The starting design is a nanobody directed at a Bacteroides protein of the endonuclease/exonuclease/phosphatase family, possibly a single domain of it.

Target sequence: MESNIEDYVFCATHQSLTPEDQFLAVPLIEKALQNVDKPIFMAGDMNSAPASAPQLELAKHFATLNDTTSYTFPADRPNRCIDYIYGYSKNGYRFDVQYRKVIEDTISSDHRPVQVIVQVKGK

Starting nanobody: QVQLVESGGGSVQAGGSLRLSCAASGYTSSIKVTAWFRQAPGKGDERVAVIEIDDGSTNYADSVKGRFTISQDNAKNTVYLQMNSLKPEDTALYYCASVSLDPDGQISLNWGQGTQVTVSS

Predicted complex (target, then binder):
Amino acid sequence: MESNIEDYVFCATHQSLTPEDQFLAVPLIEKALQNVDKPIFMAGDMNSAPASAPQLELAKHFATLNDTTSYTFPADRPNRCIDYIYGYSKNGYRFDVQYRKVIEDTISSDHRPVQVIVQVKGK
Amino acid sequence: QVQLVESGGGSVQAGGSLRLSCAASGYTSSIKVTAWFRQAPGKGDERVAVIEIDDGSTNYADSVKGRFTISQDNAKNTVYLQMNSLKPEDTALYYCASVSLDPDGQISLNWGQGTQVTVSS
Repeated sequence: MESNIEDYVFCATHQSLTPEDQFLAVPLIEKALQNVDKPIFMAGDMNSAPASAPQLELAKHFATLNDTTSYTFPADRPNRCIDYIYGYSKNGYRFDVQYRKVIEDTISSDHRPVQVIVQVKGK
Repeated sequence: QVQLVESGGGSVQAGGSLRLSCAASGYTSSIKVTAWFRQAPGKGDERVAVIEIDDGSTNYADSVKGRFTISQDNAKNTVYLQMNSLKPEDTALYYCASVSLDPDGQISLNWGQGTQVTVSS
């Protein structure tokens, strides 16, 4: 059973802006995380759409935890999802998402906050 | 918070050697992986060599195995690419990239601007 805040890694990333750089980065990120023996979350502004090639490639290695049909940008009149929360799916942990929401906050940022509540299973 | 600067590029005759350097500055203790890439004219980017900083493990593209060696000098925060037996098809812009993971879980991708290598026949 896995259930504790102190036994996980939460990563924030600001990916490079070009699609080719995003493709090249995924294997390097995975290699950098390969020796982490904890549940791993990664979050960030990926500046790419859910069906885009970089996101499809990333989804082969990471489970997307937010609802990508809930738009995050621009904050006042959102029309696309470019902010994501992931769980790393290749080190033995699984992620059962209990709750997903994009918070209607137009003041704190030009992006809307993304919230998930996750039950971690495995190892 | 990590900057990478490449050096050591230049022109060389086929069969020659060059040594490239990727010098890191800033919060270098967080670097976990450094890789060399190359972009040849009319071709997509190729990952040439990878080194895992903590244990020194390396990996190479088939096109350079036995000719290129990636290594590190942790005291200088520098990763090297020794390129031997160079061929005209090794002509490319060579650039390094690194992935950092700090204790708070922040992942950073760091890219250098590149150094040109030209191999003439």

Numbering runs sequentially along each chain rather than by an antibody scheme. All structures and effects on binding are computed, not measured.

The binder lies along a helical stretch of the target. Its Val33, Ala35, Phe37 and Val99 together cover target Leu24, Leu28, Ile29, Lys31 and Ala32. In CDR2, Glu52 forms a salt bridge with target Lys31, while in CDR3, Ile107 pairs its backbone with target Ala12. Each variant is made from the template, the best design so far.

## Variant 1

Relative to the template, isoleucine in place of Leu101 and arginine in place of Ser108 make the predicted interaction neither stronger nor weaker. Leu101 only grazes the target and Ser108 has no stable contact. The variant cannot be placed reliably, and the template stays.

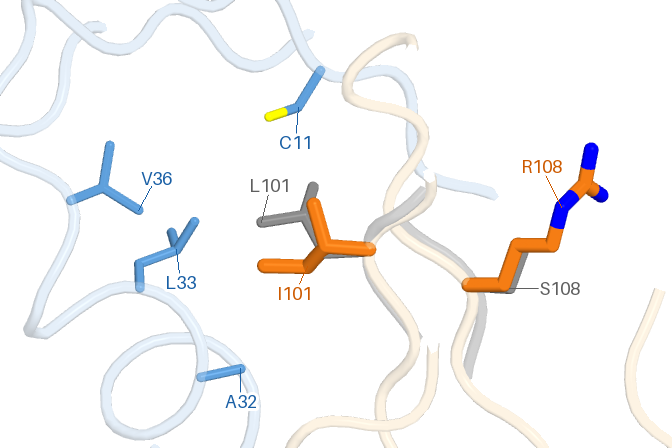
Isoleucine in place of Leu101 and arginine in place of Ser108 near target Leu33 and Val36, with old side chains gray, new ones orange and target residues blue. The close-ups each come from a single predicted structure, whose polar contacts are dashed; the description keeps to bonds found in a majority of the models.

## Variant 2

Introducing tyrosine in place of Lys32, leucine in place of Val99 and glutamine in place of Ile107 decreases predicted affinity. The new pose is uncertain, but glutamine may be too polar for a position lying against target Cys11, Thr13 and Leu33.

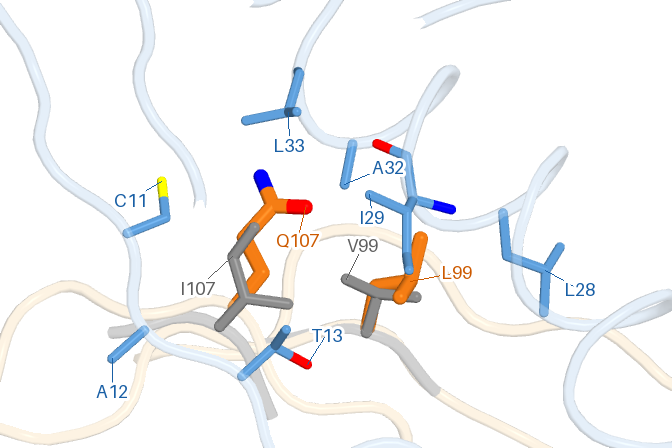
Glutamine in place of Ile107 and leucine in place of Val99, overlaid on the earlier pose near target Cys11, Leu28 and Leu33.

## Variant 3

With leucine in place of Val99 and glutamate in place of Asp104, the binder is predicted to hold the target less firmly. No dependable pose emerges. Asp104 hardly meets the target, whereas Val99 sits against target Leu28, Ile29 and Ala32, where a longer side chain may not fit.

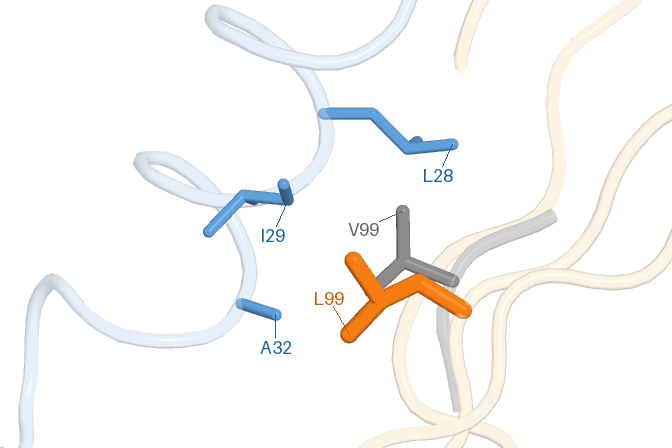
Leucine in place of Val99 beside target Leu28, Ile29 and Ala32.

## Variant 4

As a result of proline in place of Val33, serine in place of Leu101 and proline in place of Gly105, computed affinity decreases. Of the original residues, only Val33 makes substantial contact, with target Lys31 and Ala32. Prolines could distort the loops, but the pose is too uncertain to tell.

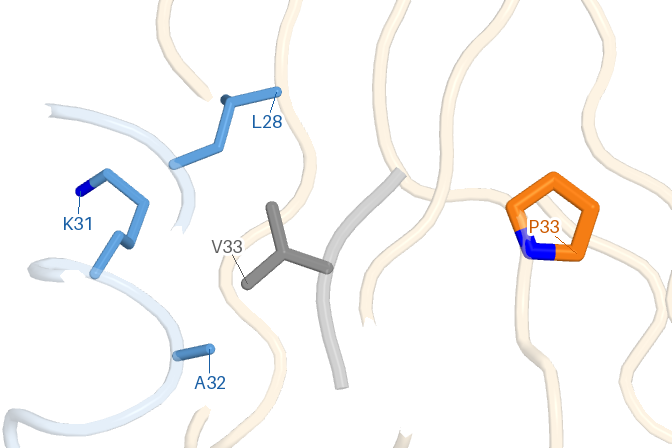
Proline in place of Val33, overlaid on the earlier pose near target Leu28, Lys31 and Ala32.

## Variant 5

Isoleucine in place of Leu101, arginine in place of Asp104 and leucine in place of Gln106 make the predicted interaction stronger. The pose shifts, and two marginal positions engage: Ile101 meets target Leu33, and Leu106 rests on target Phe10, Phe41 and Met42. Arg104 remains peripheral. Binder Ile107 loses its backbone bond to target Ala12, while Gly105 gains one to target Phe41.

Hydrophobic burial and strand pairing plausibly explain the gain, though no change is tested alone. This variant becomes the template.

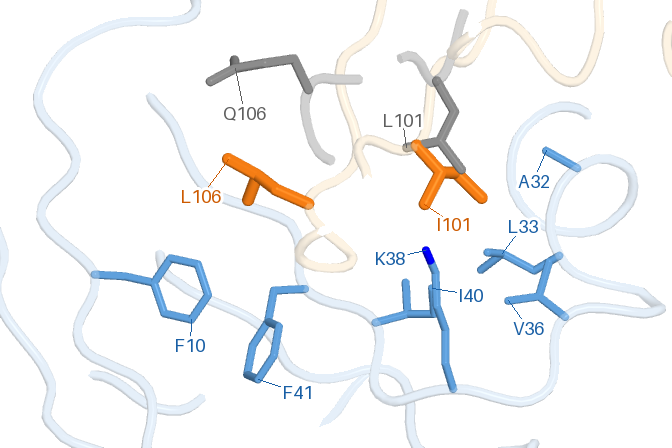
Isoleucine in place of Leu101 and leucine in place of Gln106 near target Phe10, Leu33 and Phe41.

## Variant 6

Introducing asparagine in place of Ser108 and tryptophan in place of Leu109 lowers modelled affinity. Ser108 has no lasting contact, but Leu109 nestles among target Leu17, Ala25 and Ile29. Tryptophan may be too bulky there, although no reliable pose confirms this.

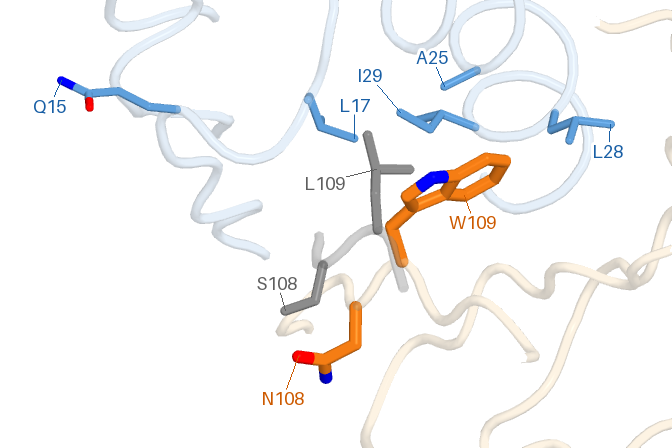
Tryptophan in place of Leu109 and asparagine in place of Ser108 near target Leu17, Ala25 and Ile29.

## Variant 7

With glycine in place of Asp102 and asparagine in place of Gly105, the binder is expected to hold the target more firmly. Position 102 loses its backbone hydrogen bond to target Lys38. Asn105 keeps the pairing with target Phe41, lies against target Lys38, Pro39 and Ile40, and hydrogen-bonds to the Pro39 backbone. Its small amide seems suited to this exposed backbone. Both changes enter the template.

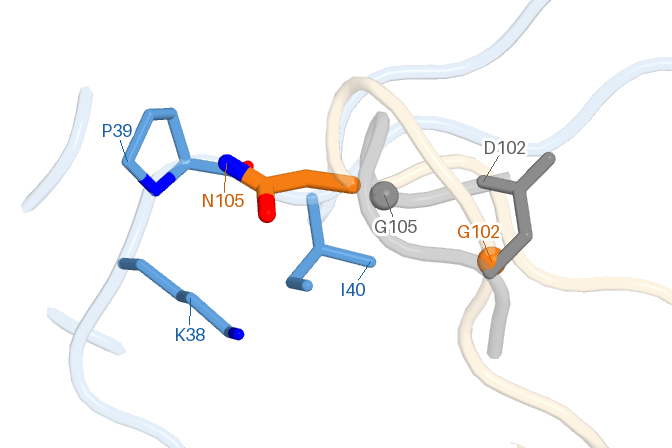
Asparagine in place of Gly105 and glycine in place of Asp102 near target Lys38, Pro39 and Ile40.

## Variant 8

As a result of threonine in place of Pro103 and tyrosine in place of Asn105, predicted affinity falls sharply. Neither residue at 103 makes steady contact. Tyr105 touches only target Lys38, without asparagine's hydrogen bonds, and binder Ile101 leaves target Leu33. The ring probably disturbs the seating of the loop.

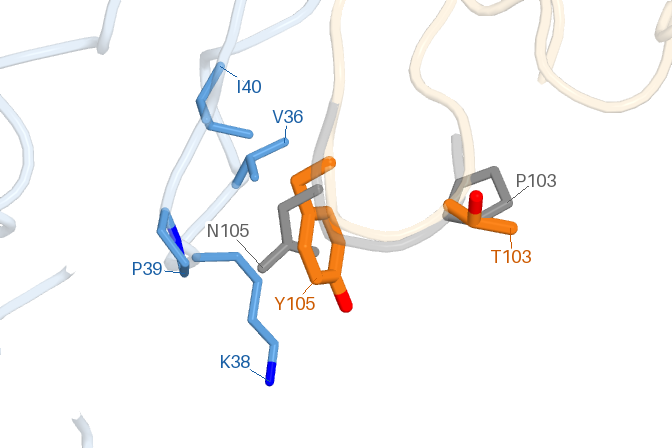
Tyrosine in place of Asn105 and threonine in place of Pro103 near target Lys38, Pro39 and Ile40.

## Variant 9

Relative to the template, isoleucine in place of Val33, leucine in place of Ile101 and serine in place of Asn105 weaken the predicted interaction. Ile33 adds contact with target Leu28, but Leu101 loses target Leu33, and Ser105 trades the bonds to target Pro39 and Phe41 for contact with target Val9. The CDR3 losses apparently outweigh the gain.

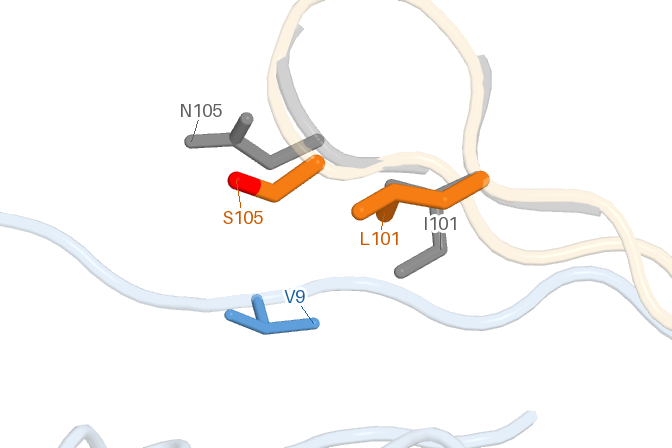
Serine in place of Asn105 and leucine in place of Ile101, with target Val9 drawn and the old binder overlaid on the new pose.

## Variant 10

Introducing leucine in place of Glu52 increases predicted affinity. Glutamate's salt bridge to target Lys31 and hydrogen bond to target Gln34 give way to nonpolar contact with the same residues. Exposed salt bridges often contribute little, and covering the aliphatic parts of these side chains may be worth more. Binder Ile101 also reaches target Val36. Leu52 joins the template.

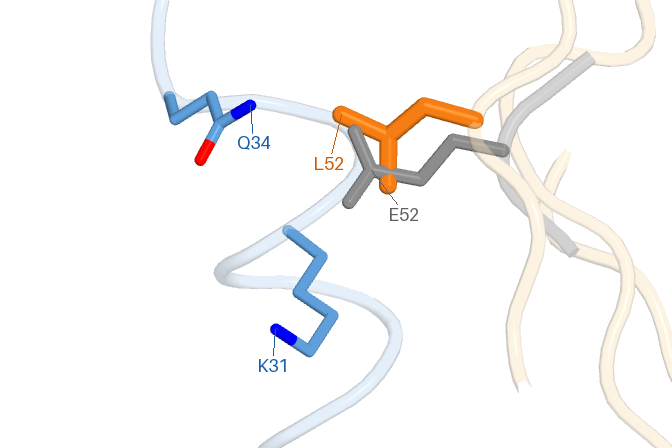
Leucine in place of Glu52 beside target Lys31 and Gln34.

## Variant 11

With serine in place of Ile101, aspartate in place of Leu106 and leucine in place of Ser108, the modelled binder holds the target far less firmly. No credible pose results. Polar residues likely cannot replace the hydrophobic contacts of Ile101 with target Leu33, Val36 and Ile40, or of Leu106 with target Phe10, Phe41 and Met42.

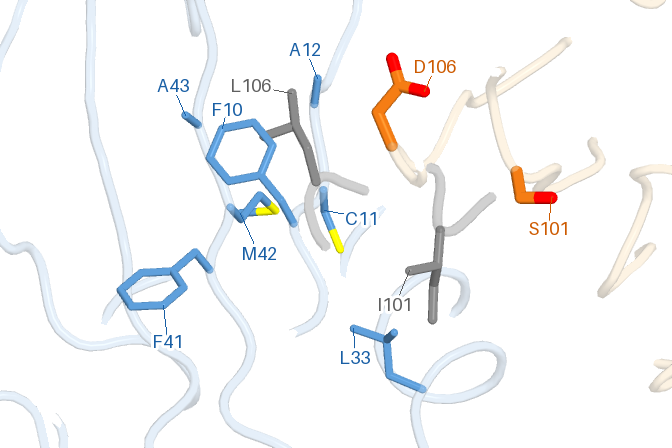
Aspartate in place of Leu106 and serine in place of Ile101 near target Phe10, Leu33 and Phe41.

## Variant 12

As a result of tyrosine in place of Ile107, computed affinity drops steeply. In the template, Ile107 fits against target Ile29, Met42 and Phe62 and pairs its backbone with target Phe41. The variant has no clear pose, but this single change suggests that the site accommodates a large, polar-tipped ring poorly.

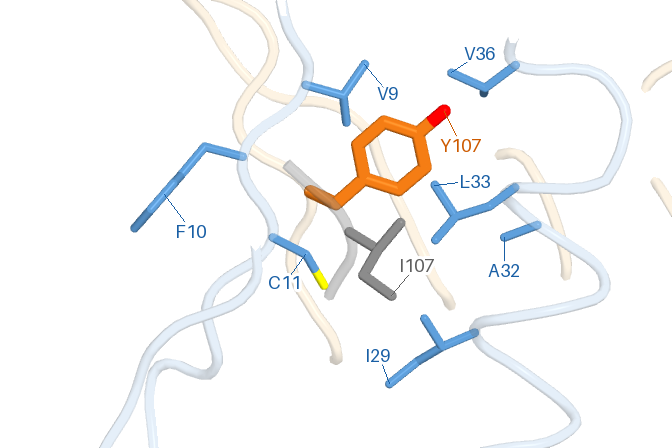
Tyrosine in place of Ile107 near target Cys11, Ile29 and Leu33.

## Variant 13

Aspartate in place of Val50, aspartate in place of Asn105 and tyrosine in place of Leu109 make the predicted interaction much weaker. Asp50 turns a glancing contact into a salt bridge with target Lys31, and Tyr109 keeps leucine's partners. However, the pose shifts, and Asp105 pairs with target Ala12 instead of Phe41. Losing that pairing may be the main cost.

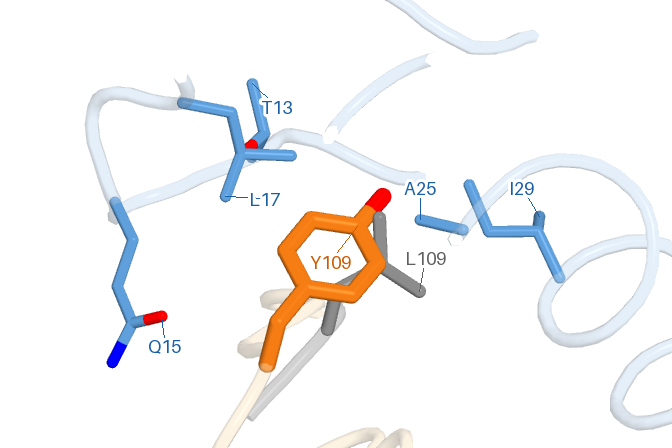
Tyrosine in place of Leu109 near target Leu17, Ala25 and Ile29.

## Variant 14

Introducing methionine in place of Lys32 and glutamate in place of Leu52 greatly decreases predicted affinity. Met32 only brushes target Ala32, which lysine contacts well. Glu52 restores its bonds to target Lys31 and Gln34, yet binder Ile101 loses target Val36 and Ile107 loses target Ile29. This fits a preference for leucine at 52, though methionine may contribute.

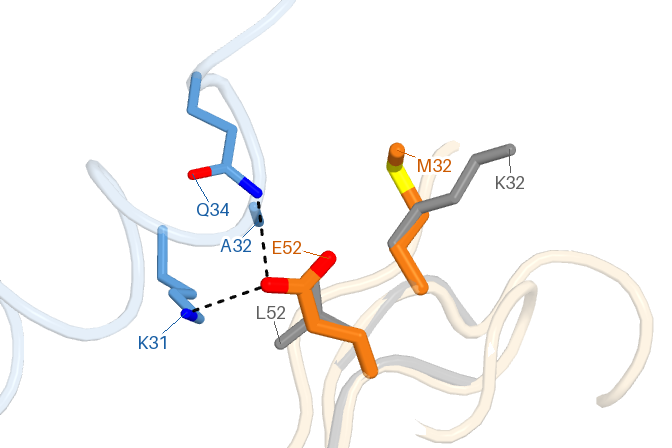
Glutamate in place of Leu52 and methionine in place of Lys32 near target Lys31, Ala32 and Gln34, with the old binder overlaid on the new pose.

## Variant 15

With glutamate in place of Leu52 and tyrosine in place of Asn105, the binder is expected to hold the target much less firmly. The salt bridge to target Lys31 returns and the pose shifts. Tyr105 touches target Val9 and Lys38 but again lacks the bonds to target Pro39 and Phe41. Both changes probably cost affinity.

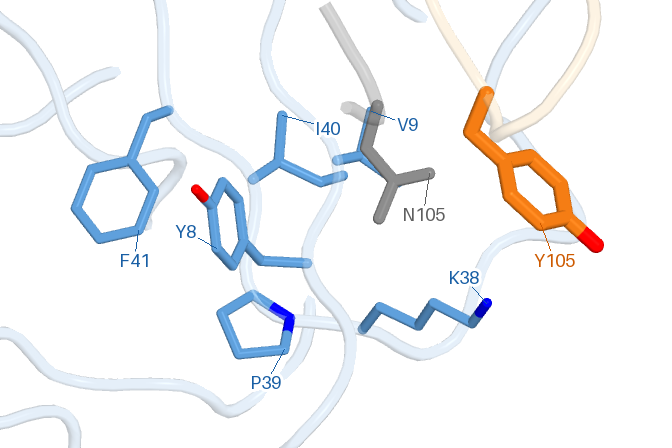
Tyrosine in place of Asn105 near target Val9, Lys38, Pro39 and Phe41.

## Variant 16

As a result of proline in place of Val99 and isoleucine in place of Arg104, modelled affinity decreases greatly. The pose is unresolved. Proline may disrupt valine's fit against target Leu28, Ile29 and Ala32, and isoleucine's side chain cannot reproduce arginine's hydrogen bond to the backbone of target Val9.

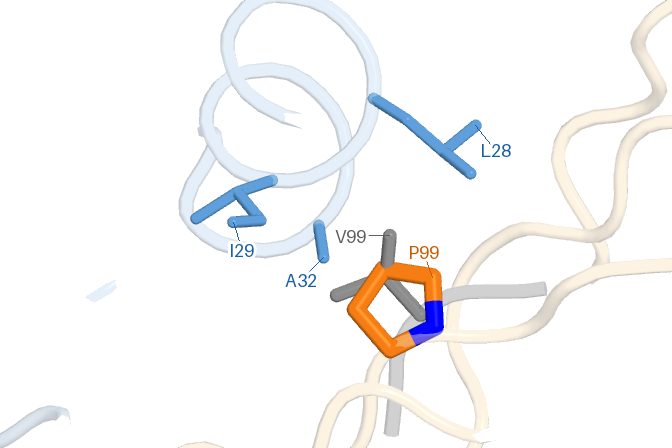
Proline in place of Val99 beside target Leu28, Ile29 and Ala32.

## Variant 17

Relative to the template, histidine in place of Leu52 and arginine in place of Leu106 make the predicted interaction far weaker. His52 retains contact with target Lys31 and Gln34. In a shifted pose, Arg106 hydrogen-bonds to target His14 and abandons target Phe10, Phe41 and Met42, suggesting that this hydrophobic patch disfavors charge.

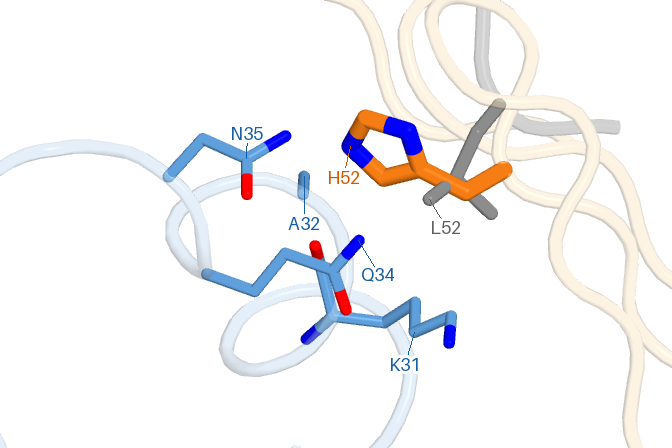
Histidine in place of Leu52 near target Lys31 and Gln34.

## Variant 18

Introducing glutamate in place of Leu52, isoleucine in place of Leu106 and phenylalanine in place of Leu109 lowers predicted affinity. Glu52 again pairs with target Lys31. Ile106 touches target Tyr8 and Phe10 but misses Phe41 and Met42. Phe109 exchanges target Ile29 for Leu28 and adds a backbone bond to target Gln15. The individual effects cannot be separated.

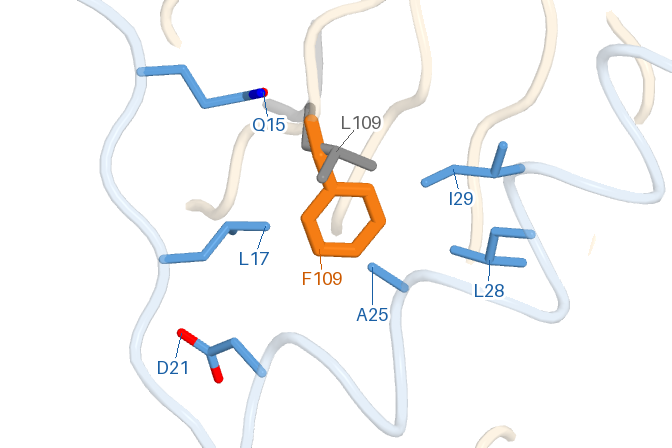
Phenylalanine in place of Leu109 near target Gln15, Leu17, Ala25 and Leu28.

## The resulting design

The best design overall is variant 10, which carries Leu52, Ile101, Gly102, Arg104, Asn105 and Leu106. It is predicted to bind far better than the start, with moderate confidence in the modelled interface.

Final sequence: QVQLVESGGGSVQAGGSLRLSCAASGYTSSIKVTAWFRQAPGKGDERVAVILIDDGSTNYADSVKGRFTISQDNAKNTVYLQMNSLKPEDTALYYCASVSIGPRNLISLNWGQGTQVTVSS

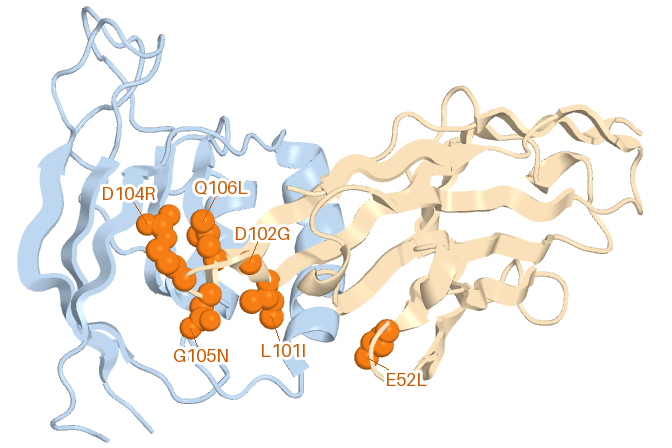
The final complex, with the target pale blue, the binder pale orange and side chains that differ from the start as orange spheres.

## What the predictions favor

The predictions favor a CDR3 that pairs its backbone with target Phe41 through positions 105 and 107 and fills the nearby hydrophobic surface with aliphatic side chains. Val99 and Leu109 cover the target helix around Ala25, Leu28 and Ile29. Ile101 reaches target Leu33, Val36 and Ile40, Leu106 covers target Phe10, Phe41 and Met42, and Ile107 meets target Ile29, Met42 and Phe62. Polar contacts go to the target backbone, from Asn105 to Pro39 and from Arg104 to Val9. At binder position 52, leucine is preferred to a salt bridge with target Lys31.

The clearest changes to avoid are tyrosine at 107 and glutamate at 52, the two positions tested alone. Combined changes also argue, less directly, against charge at 106, serine at 101, aromatic rings at 109, leucine or proline at 99, and tyrosine, serine or aspartate at 105.